Researcher: The target is the gliding motility-associated protein GldM C-terminal domain-containing protein from Hanstruepera.

Target sequence: MKLSLFAVLLFLSLNVFAQEEITNCEVTLTKEAFLQKPIPDSCFGLSVDEIPPKIRSFKIKFRKHPSISLHGNQLNGLGKNYLKMTPVGDYITIFDIKLLEESNIKPPKSIVIEIVSKKE

Starting nanobody, numbered sequentially along its chain: QVQLVESGGGSVQAGGSLRLSCAASGSISSIYRIGWYRQAPGKQRELVAAIYNDGRLIYADFVKGRFTISRDNAKNTVYLQMNSLKPEDTAVYYCKADKRTENPEDPFEIYWGQGTQVTVSS

The two are predicted to dock like this:
């Protein structure tokens, strides 16, 4: 008979569930803000009263440089040097985020940061 | 690959107007955003305005309604109409295109034009 509307809605809902996973967080940050806290709390989709989970490690990719692994929510010396070399308008990508403890709050799959200038 | 060619720069007196053009060519089908940036001597490059593939616009605070970004899809060209120009608008203006990739670790390729000089005298 007619498998039209129900079958289409079922397929659409299955596709919606498959796309439910958070894939990207996109933000703009100054170098100063990024240096203080590379992974912003806003990228966790926190509810009221939720606190951000603590970060064990992540990988970071600066353009024209190899990715590096970092511990905690901070840059090391090499990451700071790459940041210094990053012009306004370049992107930085954070990925492979691992939490310190198990959590119901899932990190984003990646964070894409555009470096912007300070306000005058 | 994407090539960007800026034009329309020049010298004007304060209060004057200029229209900058950024013509895009090459593999342009996946361009996500085109923006105008400027850099004055001794200063960091800064965003002026951008237009996204979905038509969303952004402007820097210092623009204060003086500049308008627009797009002509038939010509693959983005414009920056610059009115009420001030001496502090003197800079090299660059067009930037952000093109999506399929690599989640490096999700954008960026392309810059060569820049066009804008000089505003008092």
């Amino acid at each position: 008979m007619k498998l039209s509307l129900f079958a289409v809605l079922l397929f659409l809902s299955l596709n919606v569930f498959a796309q439910e996973e958070i894939t990207n967080c996109e933000v703009t940050l100054t170098k100063e803000a990024f240096l203080q806290k590379p992974i912003p709390d806003s990228c966790f989709g926190l509810s009221v009263d939720e606190i951000p989970p603590k970060i064990r490690s992540f990988k970071i990719k600066f353009r024209k440089h190899p990715s590096i692994s970092l511990h905690g929510n901070q840059l090391n010396g090499l990451g700071k040097n790459y940041l210094k070399m990053t012009p306004v308008g370049d992107y930085i990508t954070i990925f492979d985020i691992k939490l310190l403890e198990e959590s119901n709050i899932k990190p984003p799959k990646s964070i894409v940061i555009e470096i912007v200038s300070k306000k005058e | 690959q994407v090539q960007l060619v800026e034009s329309g720069g020049g010298s004007v007196q304060a209060g004057g107007s200029l229209r900058l053009s950024c013509a895009a060519s090459g593999s342009i089908s996946s361009i996500y955003r085109i923006g105008w940036y400027r850099q004055a001597p001794g200063k960091q490059r800064e965003l002026v305005a951008a237009i996204y593939n979905d038509g969303r616009l952004i402007y820097a605070d210092f623009v204060k309604g003086r500049f308008t970004i627009s797009r002509d899809n038939a010509k693959n060209t983005v414009y920056l109409q610059m009115n009420s120009l001030k001496p502090e608008d003197t800079a090299v203006y660059y067009c930037k295109a952000d093109k999506r990739t399929e690599n989640p670790e490096d999700p954008f390729e960026i392309y810059w034009g060569q820049g066009t000089q804008v000089t505003v005298s008092s």

Modeller: All structures and binding changes here are computed, and none is confirmed by measurement.

Researcher: Would you expect K96G to loosen this binder's hold on the target?

Modeller: Yes, the predicted hold loosens greatly. Lys96, in the binder's CDR3, forms a salt bridge with target Glu114 and rests against target Gly89, hydrogen-bonding to its backbone. Glycine has no side chain for either job, which may explain why no reliable bound arrangement emerges.

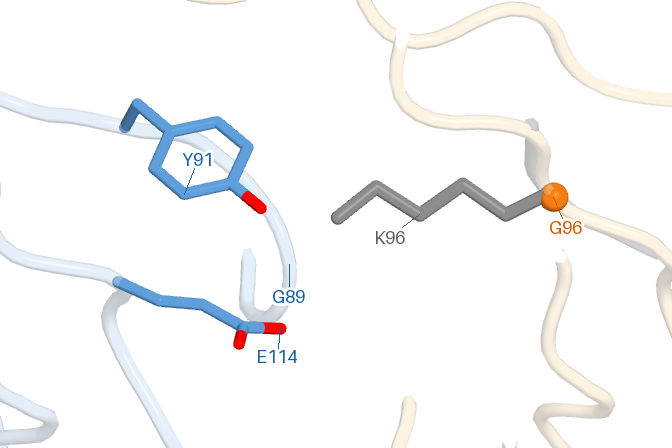
K96G is laid onto the earlier design's pose, with the old side chain gray, the new residue orange, and target Gly89, Tyr91 and Glu114 blue. These views use one predicted model apiece and draw its polar contacts as dashes; the text counts only contacts that most of the models share.

Researcher: Estimate whether R33K with Y52R improves, impairs or maintains binding.

Modeller: It likely improves binding, and becomes the running best. In CDR1, Lys33 keeps arginine's salt bridge to target Glu114, while CDR2 position 52 has no stable contact before or after. Binder Asp98 also ends up near the like-charged Glu114. These contacts don't explain the gain, and neither substitution can be credited alone.

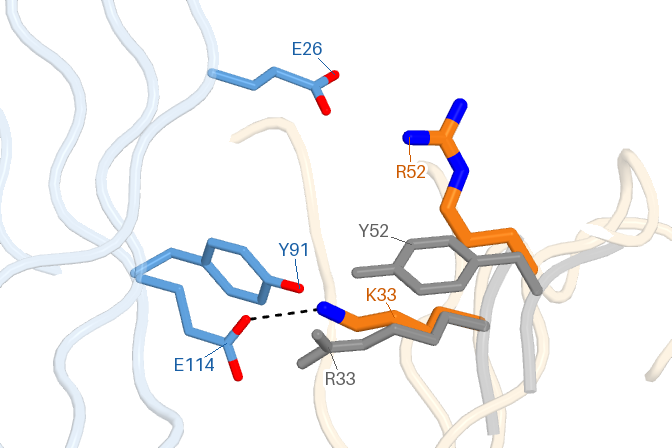
R33K and Y52R are shown with target Glu26, Tyr91 and Glu114.

Researcher: Would I110L strengthen the binder's grip?

Modeller: Yes, predicted binding strengthens, and the substitution is carried forward. Both side chains at this CDR3 position lie against target Arg63, Asp90 and Tyr91. Leucine branches farther from the backbone and may fit that surface better, even though binder Lys96 loses its salt bridge to target Glu114.

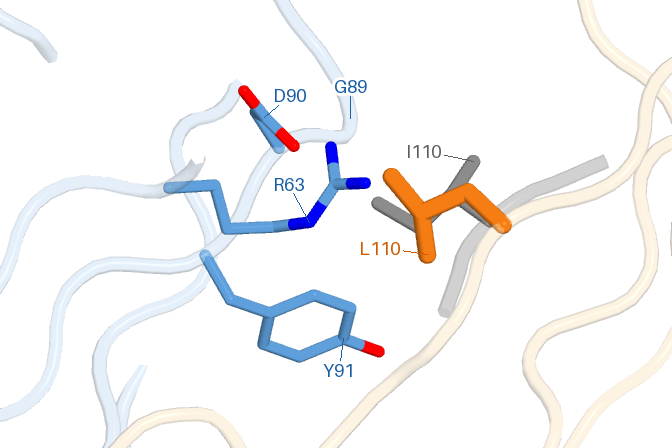
I110L is shown with target Arg63, Gly89, Asp90 and Tyr91.

Researcher: Would R100Y with L110T bind any differently from the running best?

Modeller: Yes, far more weakly in the prediction. In CDR3, Arg100 grazes target Glu26, whereas tyrosine finds no lasting partner. Thr110 only brushes target Arg63 and Tyr91, where leucine sits snugly. A smaller, polar side chain plausibly covers this patch poorly, but either substitution could be responsible.

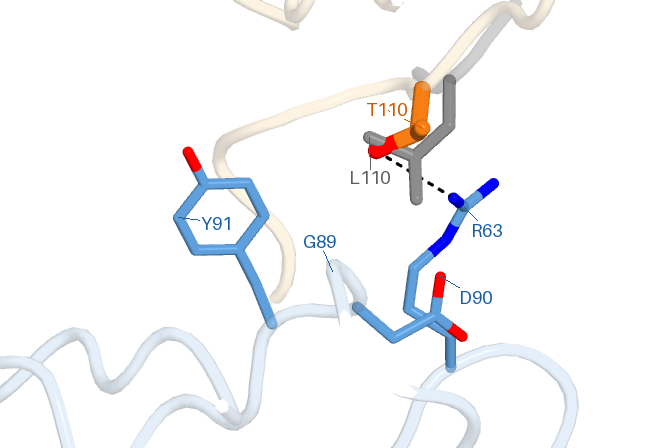
L110T is shown with target Arg63, Gly89, Asp90 and Tyr91.

Researcher: How should F108W rank against the running best?

Modeller: Far below it in predicted binding. Tryptophan keeps this CDR3 residue's backbone hydrogen bond to target Arg63 and its packing against target Tyr91 and Val112. However, binder Arg45, Glu105 and Asp106 lose polar links to target Val88, Thr93 and Lys61, respectively, suggesting that the larger ring displaces the binder.

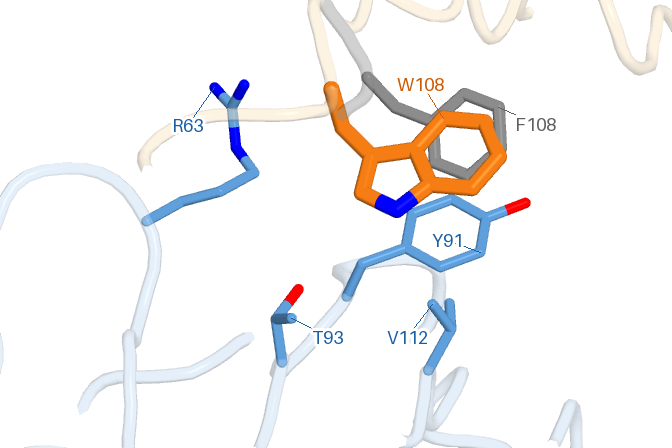
F108W is shown with target Arg63, Tyr91, Thr93 and Val112.

Researcher: Would you expect F108I to loosen the hold?

Modeller: No, the modelled hold tightens greatly, making this the running best. Isoleucine preserves phenylalanine's contacts and adds packing against target Arg63. Binder Lys33 gains a salt bridge to target Glu26 and contact with target Tyr91, while binder Arg45 gains a backbone hydrogen bond to target Ser117. Despite some lost packing elsewhere, the compact side chain may let the whole interface settle better.

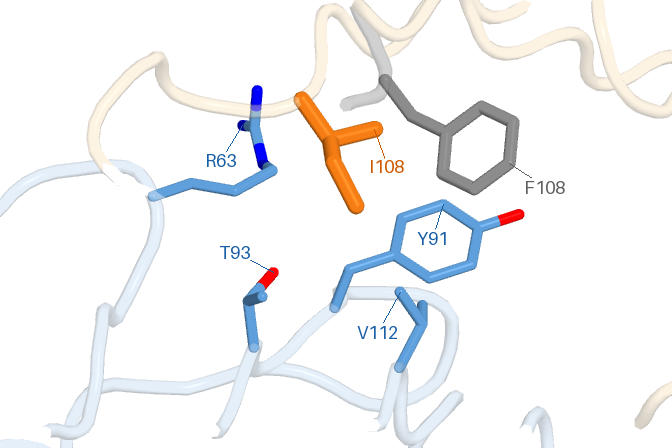
F108I is shown with target Arg63, Tyr91, Thr93 and Val112.

Researcher: Is E109L likely to improve, impair or maintain binding?

Modeller: It likely impairs binding severely. This CDR3 residue only skims target Arg63, as either glutamate or leucine. Binder Tyr32 gains packing against target Glu26, but framework Arg45 and Leu47 lose contacts with target Ser117 and Val116. Removing a negative charge near the arginine might matter, though the direct contacts leave the cause unclear.

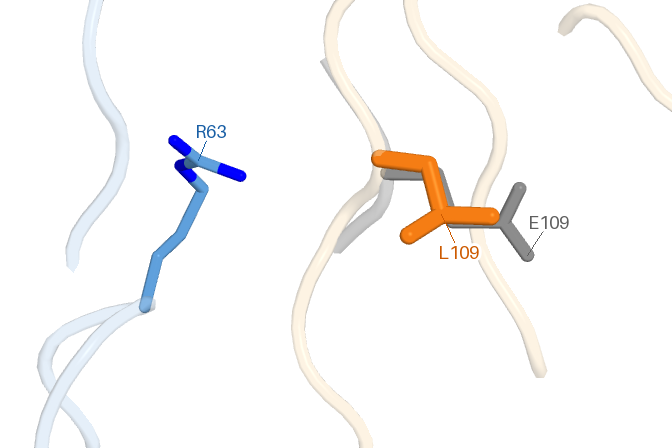
E109L is shown with target Arg63.

Researcher: Would Y32F with I108W strengthen the grip?

Modeller: No, the computed grip is much weaker. Phe32 in CDR1 lacks the hydroxyl for tyrosine's hydrogen bond to target Glu26, and Trp108 gives up isoleucine's packing against target Arg63. Binder Lys33 also loses its Glu26 salt bridge. The result echoes the earlier tryptophan variant, although this pair alone cannot assign the blame.

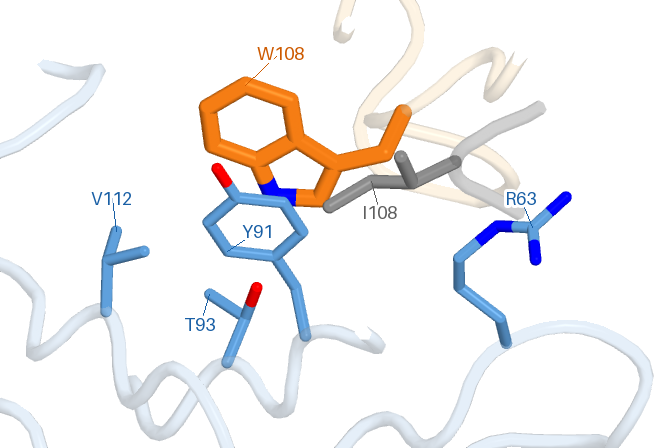
I108W is shown with target Arg63, Tyr91, Thr93 and Val112.

Researcher: Would D98L with I108P change how strongly the binder binds?

Modeller: Yes, it is predicted to bind far more weakly. In CDR3, Leu98 still touches target Tyr91 but cannot make aspartate's hydrogen bond to it. Pro108 retains the backbone bond to target Arg63 without the packing, and binder Lys33 loses its salt bridge to target Glu114. Lost polarity and a stiffer loop could both contribute.

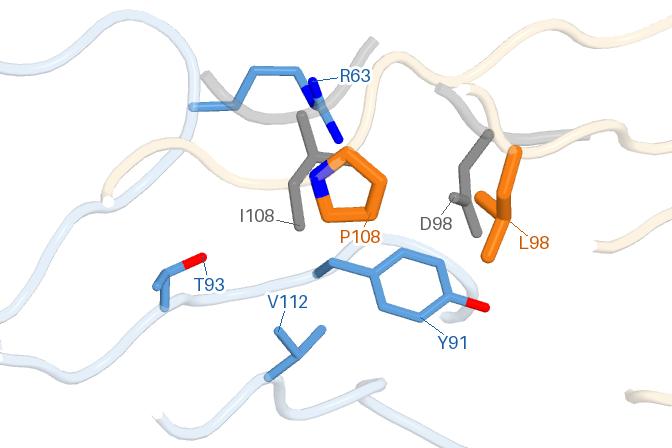
I108P and D98L are shown with target Arg63, Tyr91, Thr93 and Val112.

Researcher: Is R100K expected to keep, gain or lose binding?

Modeller: It is likely to lose a great deal. In the running best, binder Arg100 forms a salt bridge with target Glu26, which lysine hardly reaches. Binder Lys33 loses its own bridge to that glutamate too. Charge alone seems insufficient, and arginine's longer reach and broad charged group may be needed.

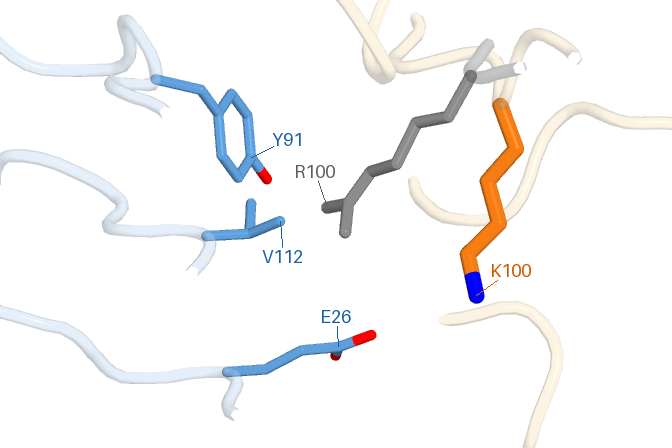
R100K is shown with target Glu26, Tyr91 and Val112.

Researcher: Where should R52N with R100N rank against the running best?

Modeller: Far below, with no dependable complex predicted. Binder Arg52 only grazes target Glu26, while Arg100 pairs with its charge. Two short, neutral asparagines would remove attraction to that acidic residue, though their separate effects are unknown.

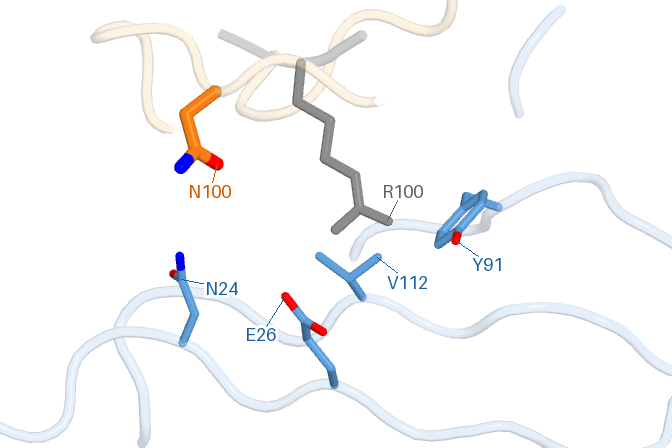
R100N is shown with target Asn24, Glu26, Tyr91 and Val112.

Researcher: Would you expect P104F with L110E to loosen the hold?

Modeller: Yes, the predicted loss is large, and the variant has no convincing docked position. In the running best's CDR3, Pro104 leans on target Phe95, and Leu110 on target Arg63 and Asp90. Replacing proline could reshape the loop, and glutamate could repel Asp90, but neither effect is isolated.

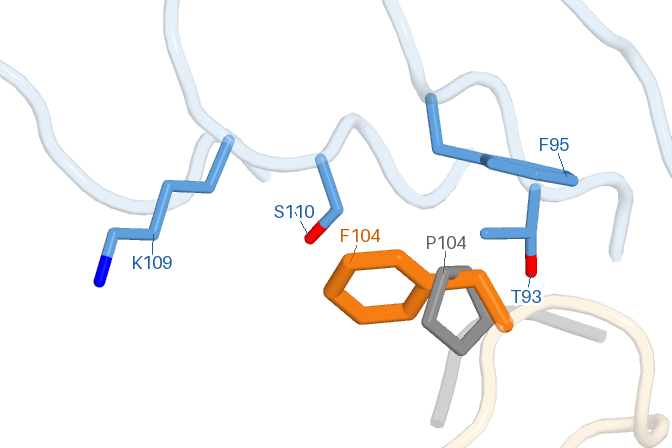
P104F is shown with target Thr93, Phe95, Lys109 and Ser110.

Researcher: Estimate whether K96E improves, impairs or maintains binding.

Modeller: It likely impairs binding drastically. Binder Lys96 at this stage hydrogen-bonds to target Gly89 and Tyr91 and again bridges to target Glu114. Reversing its charge probably sets up repulsion with that glutamate. As with glycine, no trustworthy bound structure emerges.

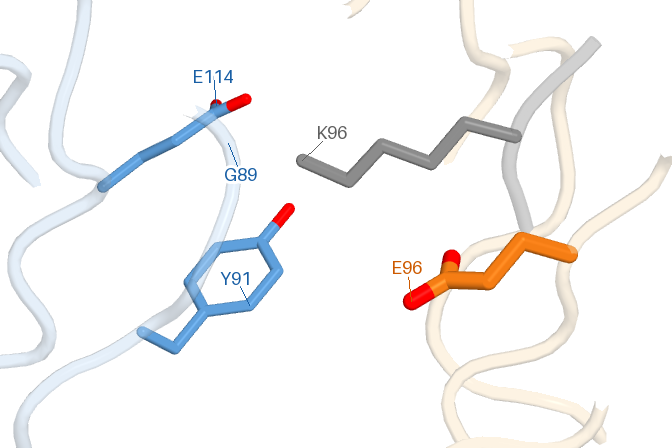
K96E is shown with target Gly89, Tyr91 and Glu114.

Researcher: Would I108F with E109R strengthen the grip?

Modeller: No, the modelled grip weakens sharply. Restoring binder Phe108 removes packing against target Arg63, and binder Tyr32 and Lys33 lose their bonds to target Glu26. Binder Arg109, like glutamate, scarcely meets Arg63, but brings a like charge near it. The loss fits the earlier preference for isoleucine, though the charge reversal may add to it.

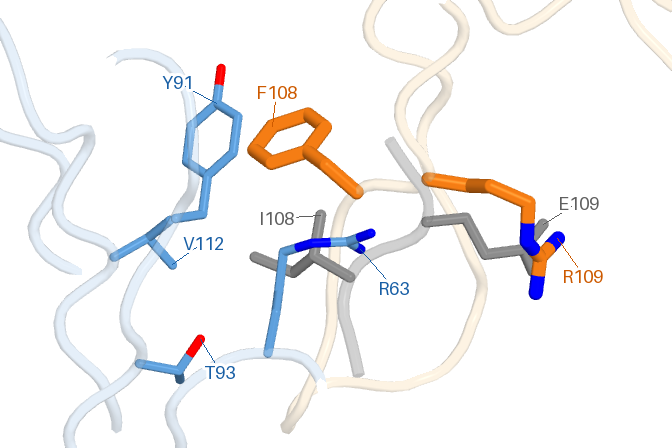
I108F and E109R are shown with target Arg63, Tyr91, Thr93 and Val112.

Researcher: Would E105D bind any differently from the running best?

Modeller: No, essentially no differently in the prediction, so glutamate stays. Either acid at this CDR3 position hydrogen-bonds to target Ser67 and lies against target Phe95. The shorter side chain apparently reaches far enough.

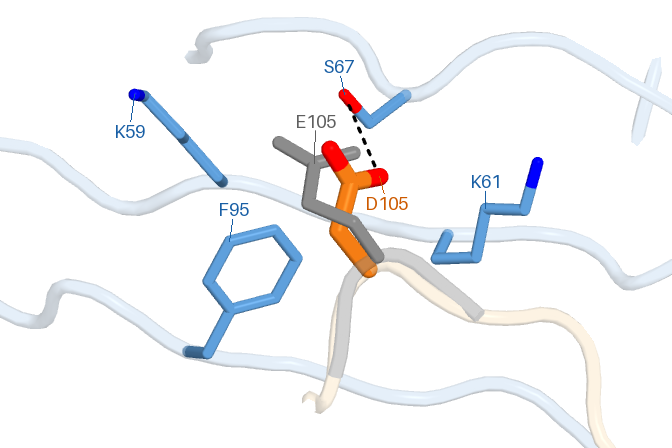
E105D is shown with target Lys59, Lys61, Ser67 and Phe95.

Researcher: Is L110M expected to keep, gain or lose binding?

Modeller: It is likely to lose heavily. Methionine keeps leucine's contacts with target Arg63 and Asp90 and adds target Tyr91. Yet binder Lys33 trades packing on Tyr91 for a hydrogen bond and loses its bridge to target Glu26, while binder Arg45 loses its bond to target Ser117. The longer, flexible side chain may unsettle these distant contacts.

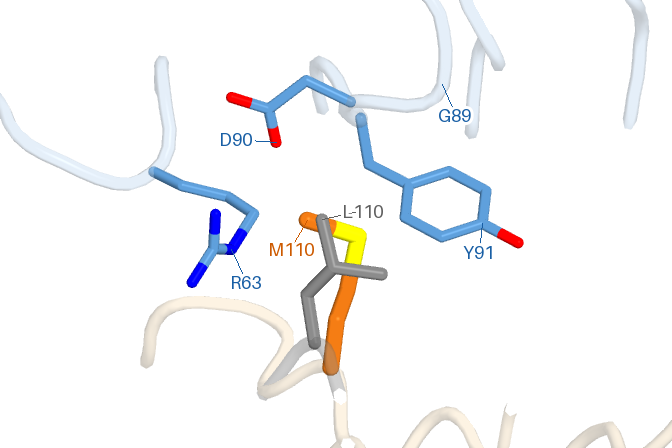
L110M is shown with target Arg63, Gly89, Asp90 and Tyr91.

Researcher: How should Y32F alone rank against the running best?

Modeller: About level in predicted binding, so tyrosine stays. Its hydrogen bond to target Glu26 gives way to a glancing contact, and so appears dispensable. This points to I108W as the main cause of the loss when the two substitutions are combined.

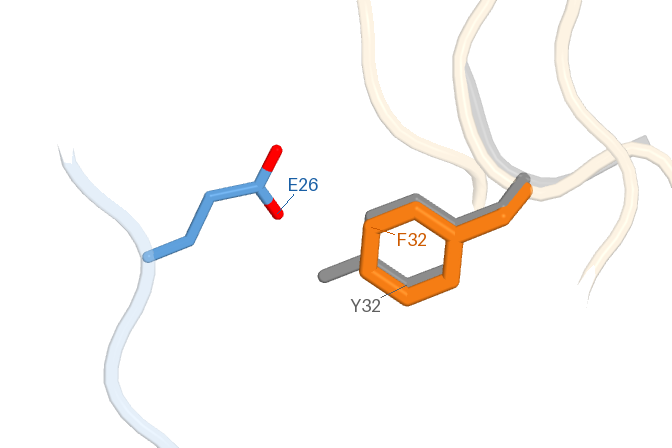
Y32F is shown with target Glu26.

Researcher: Which design is best overall?

Modeller: The one carrying R33K, Y52R, F108I and I110L. It is predicted to bind far better than the start, with a confidently modelled interface.

Its sequence is: QVQLVESGGGSVQAGGSLRLSCAASGSISSIYKIGWYRQAPGKQRELVAAIRNDGRLIYADFVKGRFTISRDNAKNTVYLQMNSLKPEDTAVYYCKADKRTENPEDPIELYWGQGTQVTVSS

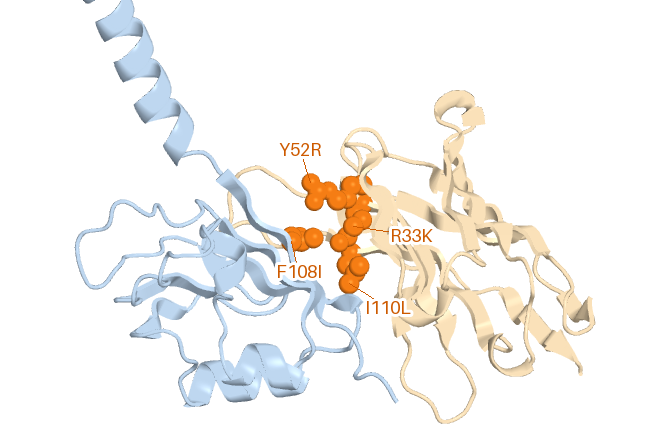
The whole final complex shows the target in pale blue and the binder in pale orange, with side chains that differ from the start as orange spheres.

Researcher: What does this target want from a binder?

Modeller: The predictions favor positive charges facing its glutamates: binder Lys96 at target Glu114, binder Arg100 at target Glu26, and binder Lys33 bridging both. They also favor medium-sized, branched hydrophobic side chains in CDR3, with Ile108 against target Arg63, Tyr91 and Val112, and Leu110 against target Arg63 and Asp90. Binder Asp98 hydrogen-bonds to target Tyr91, and framework Tyr37 and Arg45 add hydrogen bonds to target Glu114, Val88 and Ser117.

On the binder, the predictions tolerate phenylalanine at 32 and aspartate at 105. They argue against removing or reversing the charge at 96, aromatic rings at 108 and leucine at 109. Even the mild-looking lysine at 100 and methionine at 110 are disfavored, so side-chain shape appears to matter alongside charge and hydrophobicity.